# Side-chain swaps in a minibinder against a DUF3168 domain-containing protein

The target is a DUF3168 domain-containing protein.

Target sequence: MQTDIFLQKALVDEVKDVLKGYTTLNNGEPVKFNVYPQNLPAKKGKNDEDQFPYVLVCLDEEVIQEEEGDNICSIYFLVGLNDKNENRQGHFDVANVLNLISERFLKKRLIADRFRIQLPVSKKFQEDDTWPKFFGGMTTLWAVNKPMIKETEYD

Starting binder sequence: MSEEEKREAIKKLIRKLAKSLDPEDHENKKKALKNSSDSQEQAEIFLQILRYLAVLLLIKYYFN

Folding the sequences together gives this model.
């Protein structure tokens, strides 16, 4: 329980850092991403524009190893954009955002000194036209790396 | 965790995920996405589509 929630929170913080100062490819505009764990917040008001742009960091499934509890967790990332450019090319930024996030994870590998990304990373882009909304997602696997503290005690 | 132990744990996770795969529901979700106008609903539907496809890829990657 606490391990998977801590992983989720750590990944939220990592994504916020990756996307700080993001400037869109399709429009050349600075935007501030909303990064939410699990769900979009309830709408407050007449439209959904305040929720966009966003990244959701979603817990999916976890397997606990038999002994002393190394876990494998699946985490999904969902990107949502509201790009009203009539060229209908908002997917450029969906792809760019997912690439920036995956590049950070694959270069860093170890998040919060505890969570190690495993391969593969898979990405999926929306096939249907839902203009002006554009979506894409990424799936990741994470291993918990727990026993380090015990090793330092013995030396 | 050794690399072999990690790989087996990942396979165990994939088997657990695969138990919930439903091709008919997946096709229904794709249709529902085309008909949805609510952004929260669209996000939830797309997440389920993503999950289904991701599990198929994981099966292919880990279970040759």
């Amino acid at each position: 329980m606490q391990t998977d929630i801590f992983l989720q929170k750590a990944l939220v913080d990592e994504v916020k850092d990756v996307l700080k100062g993001y400037t869109t490819l399709n429009n050349g505009e600075p935007v501030k991403f909303n990064v939410y764990p699990q769900n979009l917040p309830a709408k407050k008001g007449k439209n959904d524009e305040d929720q966009f742009p966003y990244v959701l960091v979603c817990l999916d499934e976890e397997v606990i190893q038999e002994e002393e509890g190394d876990n494998i967790c699946s985490i999904y990332f969902l990107v949502g954009l509201n790009d009203k450019n009539e060229n209908r090319q908002g997917h450029f930024d969906v792809a760019n955002v997912l690439n920036l996030i995956s590049e950070r994870f694959l270069k860093k590998r170890l998040i919060a000194d505890r969570f190690r990304i495993q391969l593969p990373v898979s990405k999926k882009f929306q096939e249907d036209d839902t203009w002006p909304k554009f979506f894409g997602g990424m799936t990741t696997l994470w291993a918990v790396n727990k026993p380090m503290i015990k090793e330092t005690e013995y030396d | 965790m050794s690399e072999e132990e990690k790989r087996e744990a990942i396979k165990k996770l994939i088997r657990k995920l695969a138990k919930s795969l439903d091709p008919e529901d997946h096709e229904n979700k794709k249709k529902a996405l085309k008909n949805s106008s609510d952004s929260q609903e669209q996000a939830e539907i797309f997440l389920q589509i993503l999950r289904y496809l991701a599990v198929l890829l994981l099966i292919k990657y880990y279970f040759n």

All structures and binding effects described here are computed predictions, not measurements.

## 1. p.Leu17Phe, p.Leu47Ile and p.Leu50Phe

In the starting binder, the first baseline, Leu17 touches target Glu61, Leu47 touches target Cys58 and Tyr76, and Leu50 touches target Tyr76, Gly137 and Thr139. With these swaps, the binder is predicted to hold the target about as firmly, so the baseline stands. Phe17 moves to target Asp60, Val63 and Ser74, Ile47 moves to Leu78, and Phe50 adds Lys124 and Met138. Hydrogen bonds lost by binder Lys16 and Ser39 may offset the added packing.

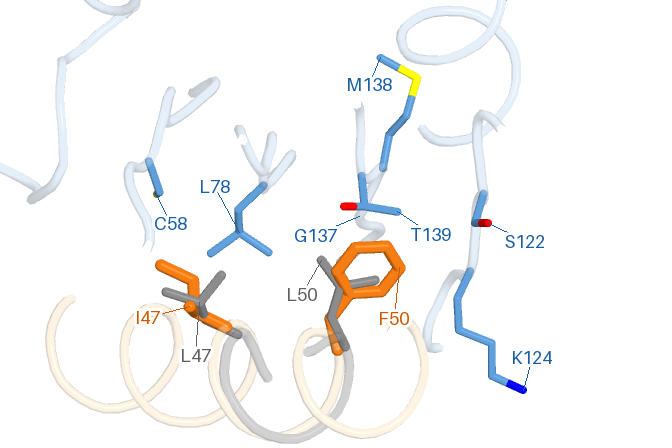
Swaps p.Leu50Phe and p.Leu47Ile, with old side chains gray, new ones orange and target residues, including Leu78, Lys124 and Thr139, blue. These views use one predicted model apiece and draw its polar contacts as dashes; the text follows the consensus of the predictions, so the two can differ.

## 2. p.Met1Tyr, p.Ala9Met and p.Tyr61Ile

Binder Met1 lies against target Gln65 and Asp70, Ala9 against Ile72, and Tyr61 against Leu119 and Pro120. With these swaps, predicted affinity falls, and the mutant is dropped. Met9 adds target Val63 and Gln65, but Tyr1 keeps only Asp70 and Ile61 only Pro120. Binder Tyr62 also loses its packing against target Leu119, so uncovering that hydrophobic residue may contribute.

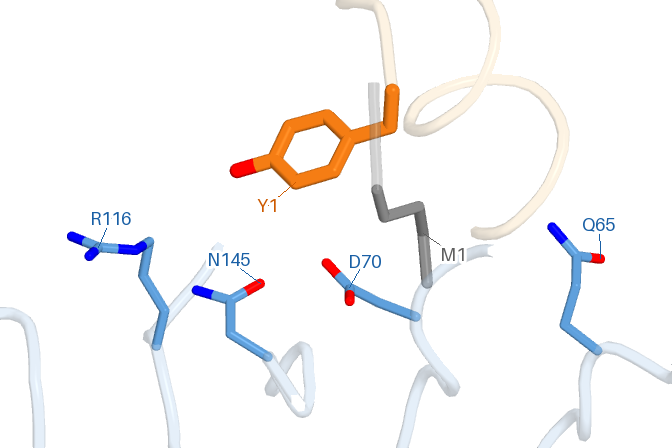
Swap p.Met1Tyr with target Gln65 and Asp70.

## 3. p.Gln40His

The binder is altered at Gln40 in helix 3, which rests on target Leu40. Its predicted grip is thereby tightened, and this mutant becomes the baseline. His40 keeps that contact, reaches target Lys43 and hydrogen-bonds to target Gln51. A compact ring with polar nitrogens probably suits a site offering both packing and hydrogen bonding.

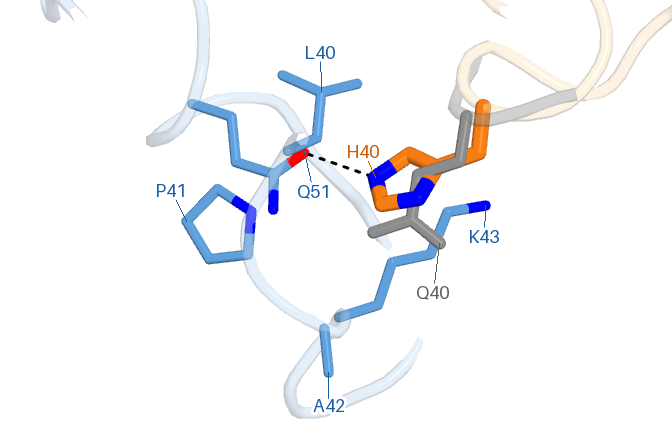
Swap p.Gln40His with target Leu40, Lys43 and Gln51.

## 4. p.Leu17Asn and p.His40Trp

Binder Leu17 contacts target Glu61, while His40 engages target Leu40, Lys43 and Gln51. Predicted binding for this mutant shows a large loss relative to the baseline, which is retained. The binder cannot be placed reliably, leaving no contacts to interpret. Tryptophan may be too bulky or asparagine may weaken helix 1, but the effects cannot be separated.

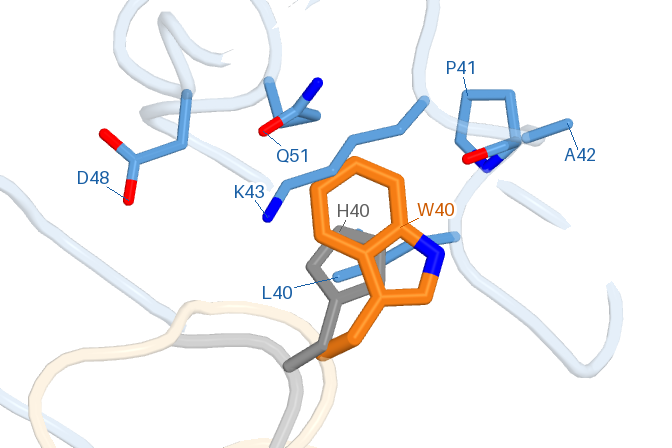
Swap p.His40Trp with target Leu40, Lys43 and Gln51.

## 5. p.Lys30Arg and p.Ala54Ile

Binder Lys30 in helix 2 grazes target Asp128, and Ala54 in helix 3 sits on target Thr139. In terms of predicted binding, the pair is a large step backward and is discarded. Arg30 forms salt bridges with target Glu127 and Asp128, and Ile54 adds target Ser122 and Met138. However, binder His40, Phe46 and Leu50 each lose an interaction. A β-branched isoleucine may unsettle helix 3, although neither swap is tested alone.

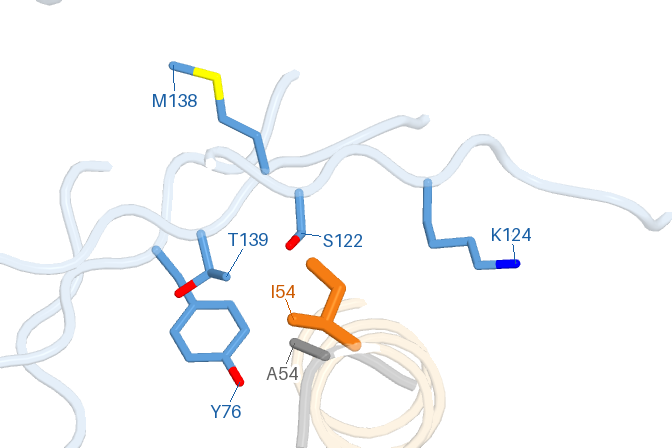
Swap p.Ala54Ile with target Ser122, Met138 and Thr139.

## 6. p.Leu33Gln

Binder Leu33 in helix 2 leans on target Gln126. When this swap is modeled, the complex is strongly destabilized, and leucine stays. No dependable binding arrangement emerges. Glutamine is similar in size but polar, which suggests that the position needs a hydrophobic side chain, either for the interface or for the binder's own fold.

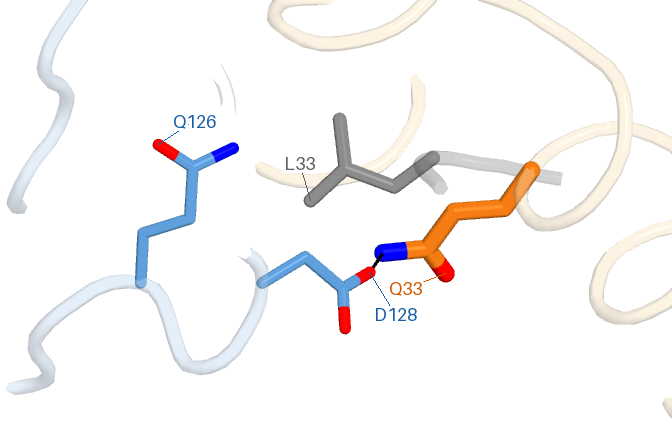
Swap p.Leu33Gln with target Gln126 and Asp128.

## 7. p.Leu13Ala

Binder Leu13 in helix 1 covers the target strand residues Glu61, Glu62, Val63 and Ile72. With alanine, the binder is predicted to hold the target far less firmly, and the baseline stands. Ala13 touches only target Ile64, and binder Met1, Ala9 and Ile10 also lose contacts. A methyl group seems too short to keep this helix seated.

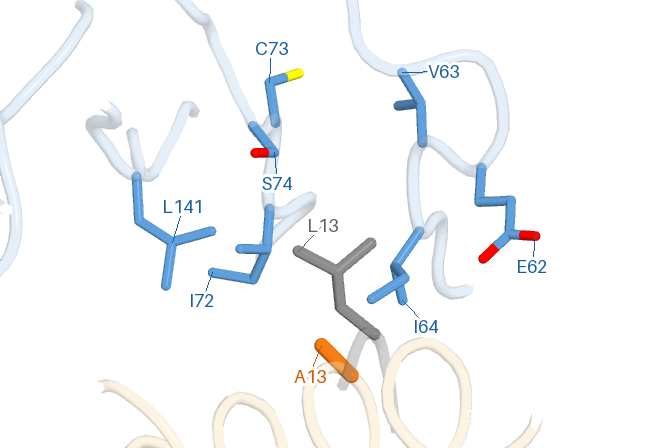
Swap p.Leu13Ala with target Val63, Ile64 and Ile72.

## 8. p.Lys34His

Binder Lys34 in helix 2 makes marginal contact with target Asp128. With histidine, predicted affinity stays about where it was, and the swap is not kept. His34 rests against that aspartate, while binder Leu47 loses target Cys58. This contact with Asp128 appears to matter little.

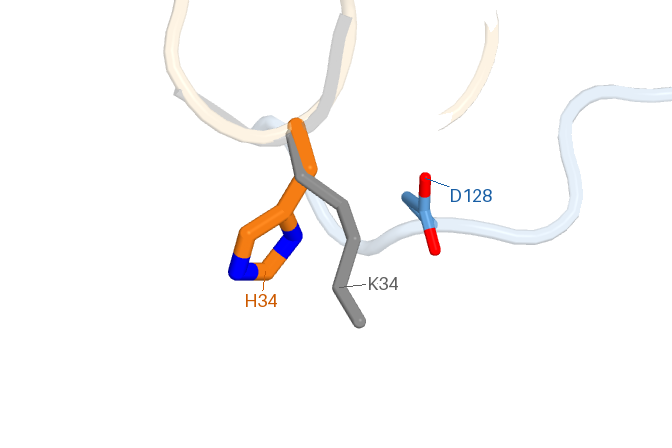
Swap p.Lys34His with target Asp128.

## 9. p.Phe46Gln, p.Leu47His and p.Leu57Ile

The binder is altered along helix 3, where Phe46 spans target Leu78, Lys124, Phe125, Gln126, Phe135 and Gly136. Binder Leu47 meets target Cys58, Tyr76 and Leu78, and Leu57 meets Ser122. The predicted grip is loosened, and the mutant is dropped. Gln46 retains only target Phe135, His47 shifts toward target Leu40 and Leu56 and hydrogen-bonds to target Tyr54, and Ile57 keeps its partner. Loss of the broad aromatic contact is a plausible cause, though not an isolated one.

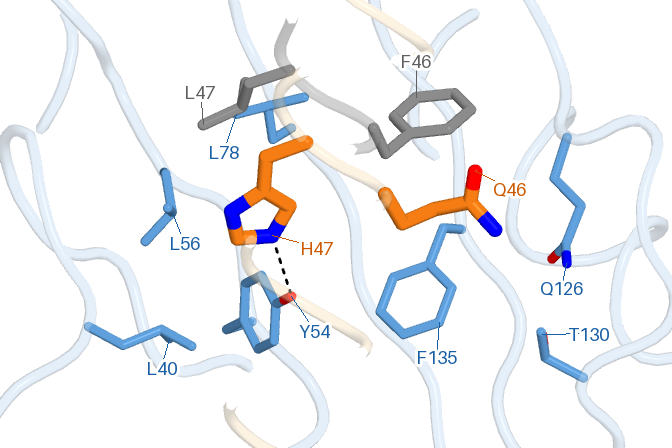
Swaps p.Phe46Gln and p.Leu47His with target Tyr54, Leu78 and Phe135.

## 10. p.Lys16Asn

Binder Lys16 forms a salt bridge with target Glu61 and a hydrogen bond to the Glu62 backbone. Predicted binding for this mutant is roughly at parity with the baseline, which is retained. Asn16 only brushes target Glu61 and Val63. The lysine's polar bonds may be worth little because water competes for them.

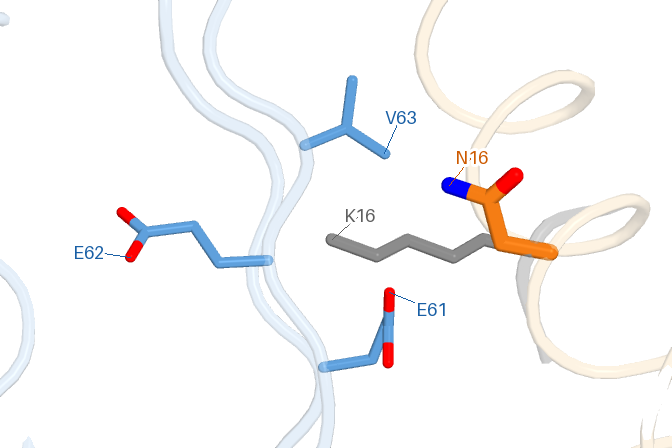
Swap p.Lys16Asn with target Glu61, Glu62 and Val63.

## 11. p.Ser39Val and p.Tyr62Phe

Binder Ser39 hydrogen-bonds to target Asp48 and touches Phe52. Binder Tyr62 lies on target Leu119 and Pro120 and hydrogen-bonds to the Leu119 backbone. In terms of predicted binding, the pair is a step backward and is discarded. Val39 contacts target Asp48, Gln51 and Phe52, while Phe62 keeps only Pro120. Both hydroxyl bonds disappear, as does the bond from binder His40 to target Gln51, and these losses together probably explain the decline.

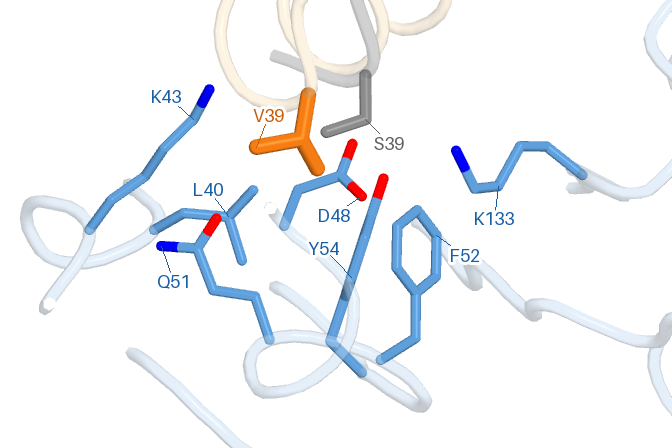
Swap p.Ser39Val with target Asp48, Gln51 and Phe52.

## 12. p.Leu13Glu

Binder Leu13 contacts target Glu61, Glu62, Val63 and Ile72. When glutamate is modeled there, the complex is destabilized, and leucine stays. The binder shifts, leaving Glu13 just within reach of target Ile64 and pulling binder Ala9 and Ile10 off target Ile72. Repulsion from the acidic strand is a likely reason.

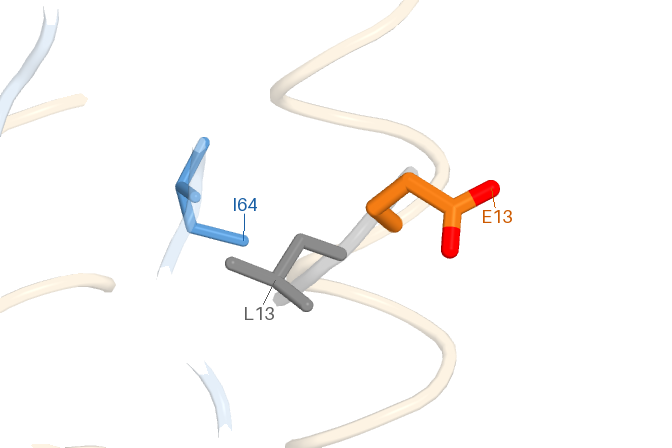
Swap p.Leu13Glu near target Ile64, with the old binder superimposed on the new pose.

## 13. p.Lys6Arg and p.Leu33Met

Binder Lys6 touches target Gln118, and Leu33 touches target Gln126. With these swaps, the binder is predicted to hold the target more firmly, and both enter the baseline. Arg6 adds a salt bridge to target Asp70, despite approaching the positive target Arg116. Met33 remains hydrophobic and extends to target Phe135. Either added interaction could account for the gain.

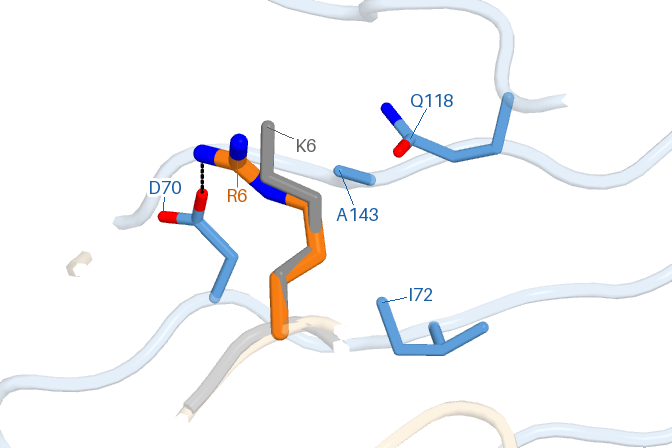
Swap p.Lys6Arg with target Asp70 and Gln118.

## 14. p.Arg51Asn

Binder Arg51 in helix 3 forms a salt bridge with target Asp60 and both touches and hydrogen-bonds to target Tyr76. With asparagine, predicted affinity falls, and arginine stays. Asn51 preserves the tyrosine interactions but loses the salt bridge, suggesting that a long, positive side chain matters here.

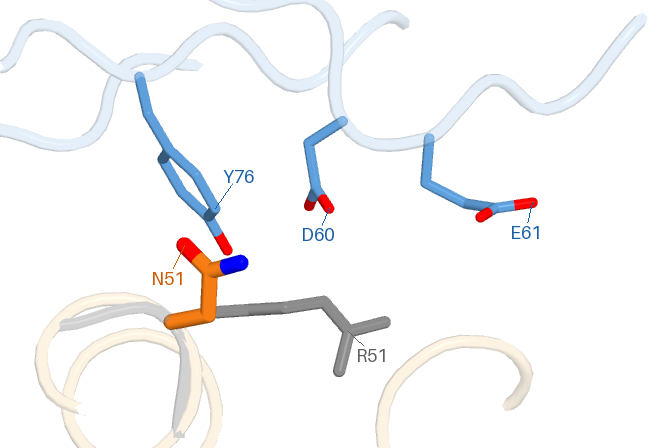
Swap p.Arg51Asn with target Asp60, Glu61 and Tyr76.

## 15. p.Leu17Met, p.Met33Phe and p.Ala54Tyr

The binder is altered where Leu17 meets target Glu61, Met33 meets target Gln126 and Phe135, and Ala54 meets target Thr139. Its predicted grip is thereby tightened, and the mutant becomes the baseline. Binder Tyr54 lies across target Pro120, Ser122, Thr139, Thr140 and Leu141, hydrogen-bonding to the Pro120 and Leu141 backbones. Met17 adds target Ser74, Phe33 keeps only Phe135, and binder Arg51 gains a salt bridge to target Glu61. The flat, hydroxyl-tipped tyrosine appears well suited to this surface, but its share of the gain is unresolved.

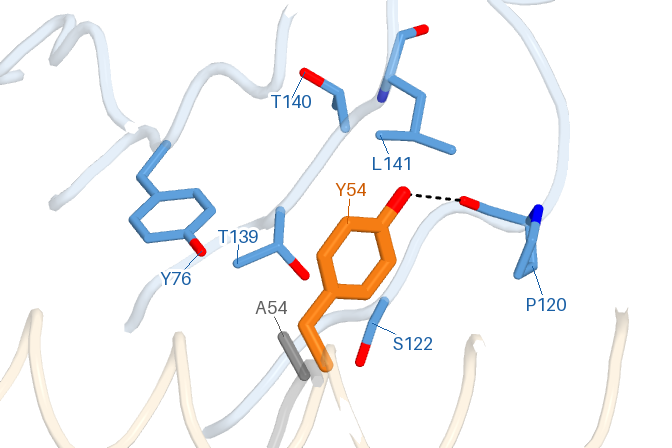
Swap p.Ala54Tyr with target Pro120, Thr139 and Leu141.

## 16. p.Leu13Arg, p.Lys16Arg and p.Gln42Ile

Binder Leu13 covers target Glu61 through Val63 and Ile72, Lys16 bonds to target Glu61 and Glu62, and Gln42 touches target Phe135. Predicted binding for this mutant is about level with the baseline, which is retained. Arg13 keeps target Val63 and Ile72 and hydrogen-bonds to Ser74 and the Ile72 backbone. Both arginines form salt bridges with target Asp70, and Ile42 stays on Phe135. Arginine's long aliphatic stem may stand in for leucine, with the new polar bonds balancing those lost.

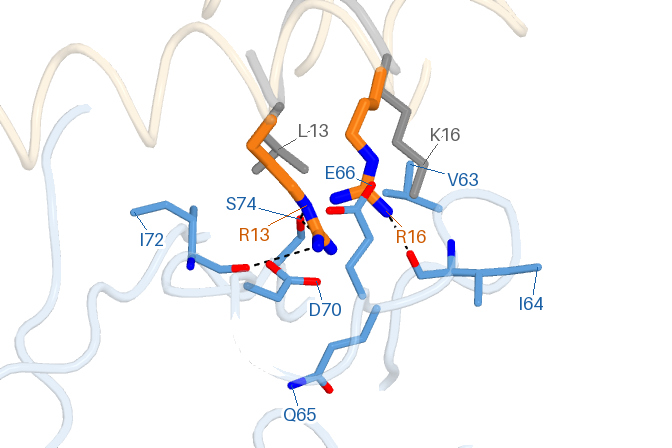
Swaps p.Leu13Arg and p.Lys16Arg with target Val63, Asp70, Ile72 and Ser74.

## Final design and target preferences

The best design carries p.Lys6Arg, p.Leu17Met, p.Leu33Phe, p.Gln40His and p.Ala54Tyr. It ranks far above the start in predicted binding, and its interface is modeled with confidence.

Final binder sequence: MSEEERREAIKKLIRKMAKSLDPEDHENKKKAFKNSSDSHEQAEIFLQILRYLYVLLLIKYYFN

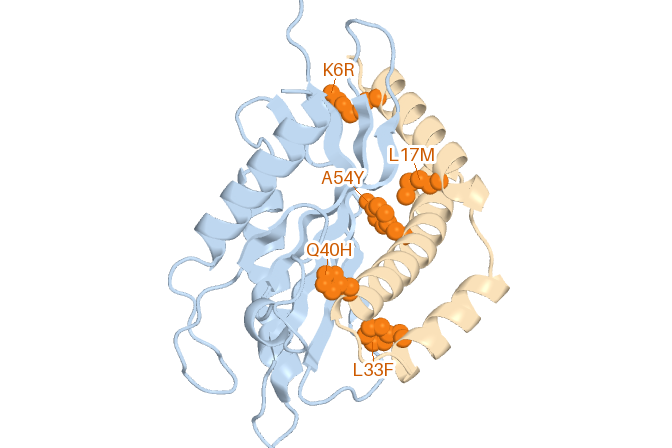
The final complex, with the target pale blue, the binder pale orange and side chains that differ from the start as orange spheres.

The predictions favor a binder whose helix 3 covers the target's strands with hydrophobic and aromatic side chains at positions 46, 47, 50 and 54, with Arg51 facing target Asp60 and Glu61. At one end of that helix, they favor Ser39 and His40 near target Gln51. At the other, they favor Tyr61 and Tyr62 on the target's Leu119–Pro120 loop. Binder position 13 appears to need enough length to reach target Val63 and Ile72, and position 33 a hydrophobic residue, whereas positions 16 and 34 tolerate the swaps tried. Support for Arg6, Met17, Phe33 and Tyr54 comes only from combined swaps.

Single swaps argue against alanine or glutamate at binder position 13, glutamine at 33 and asparagine at 51. Less directly, the predictions disfavor tryptophan at 40, isoleucine at 54, polar residues at 46 and 47, and removal of the hydroxyls at 39 and 62.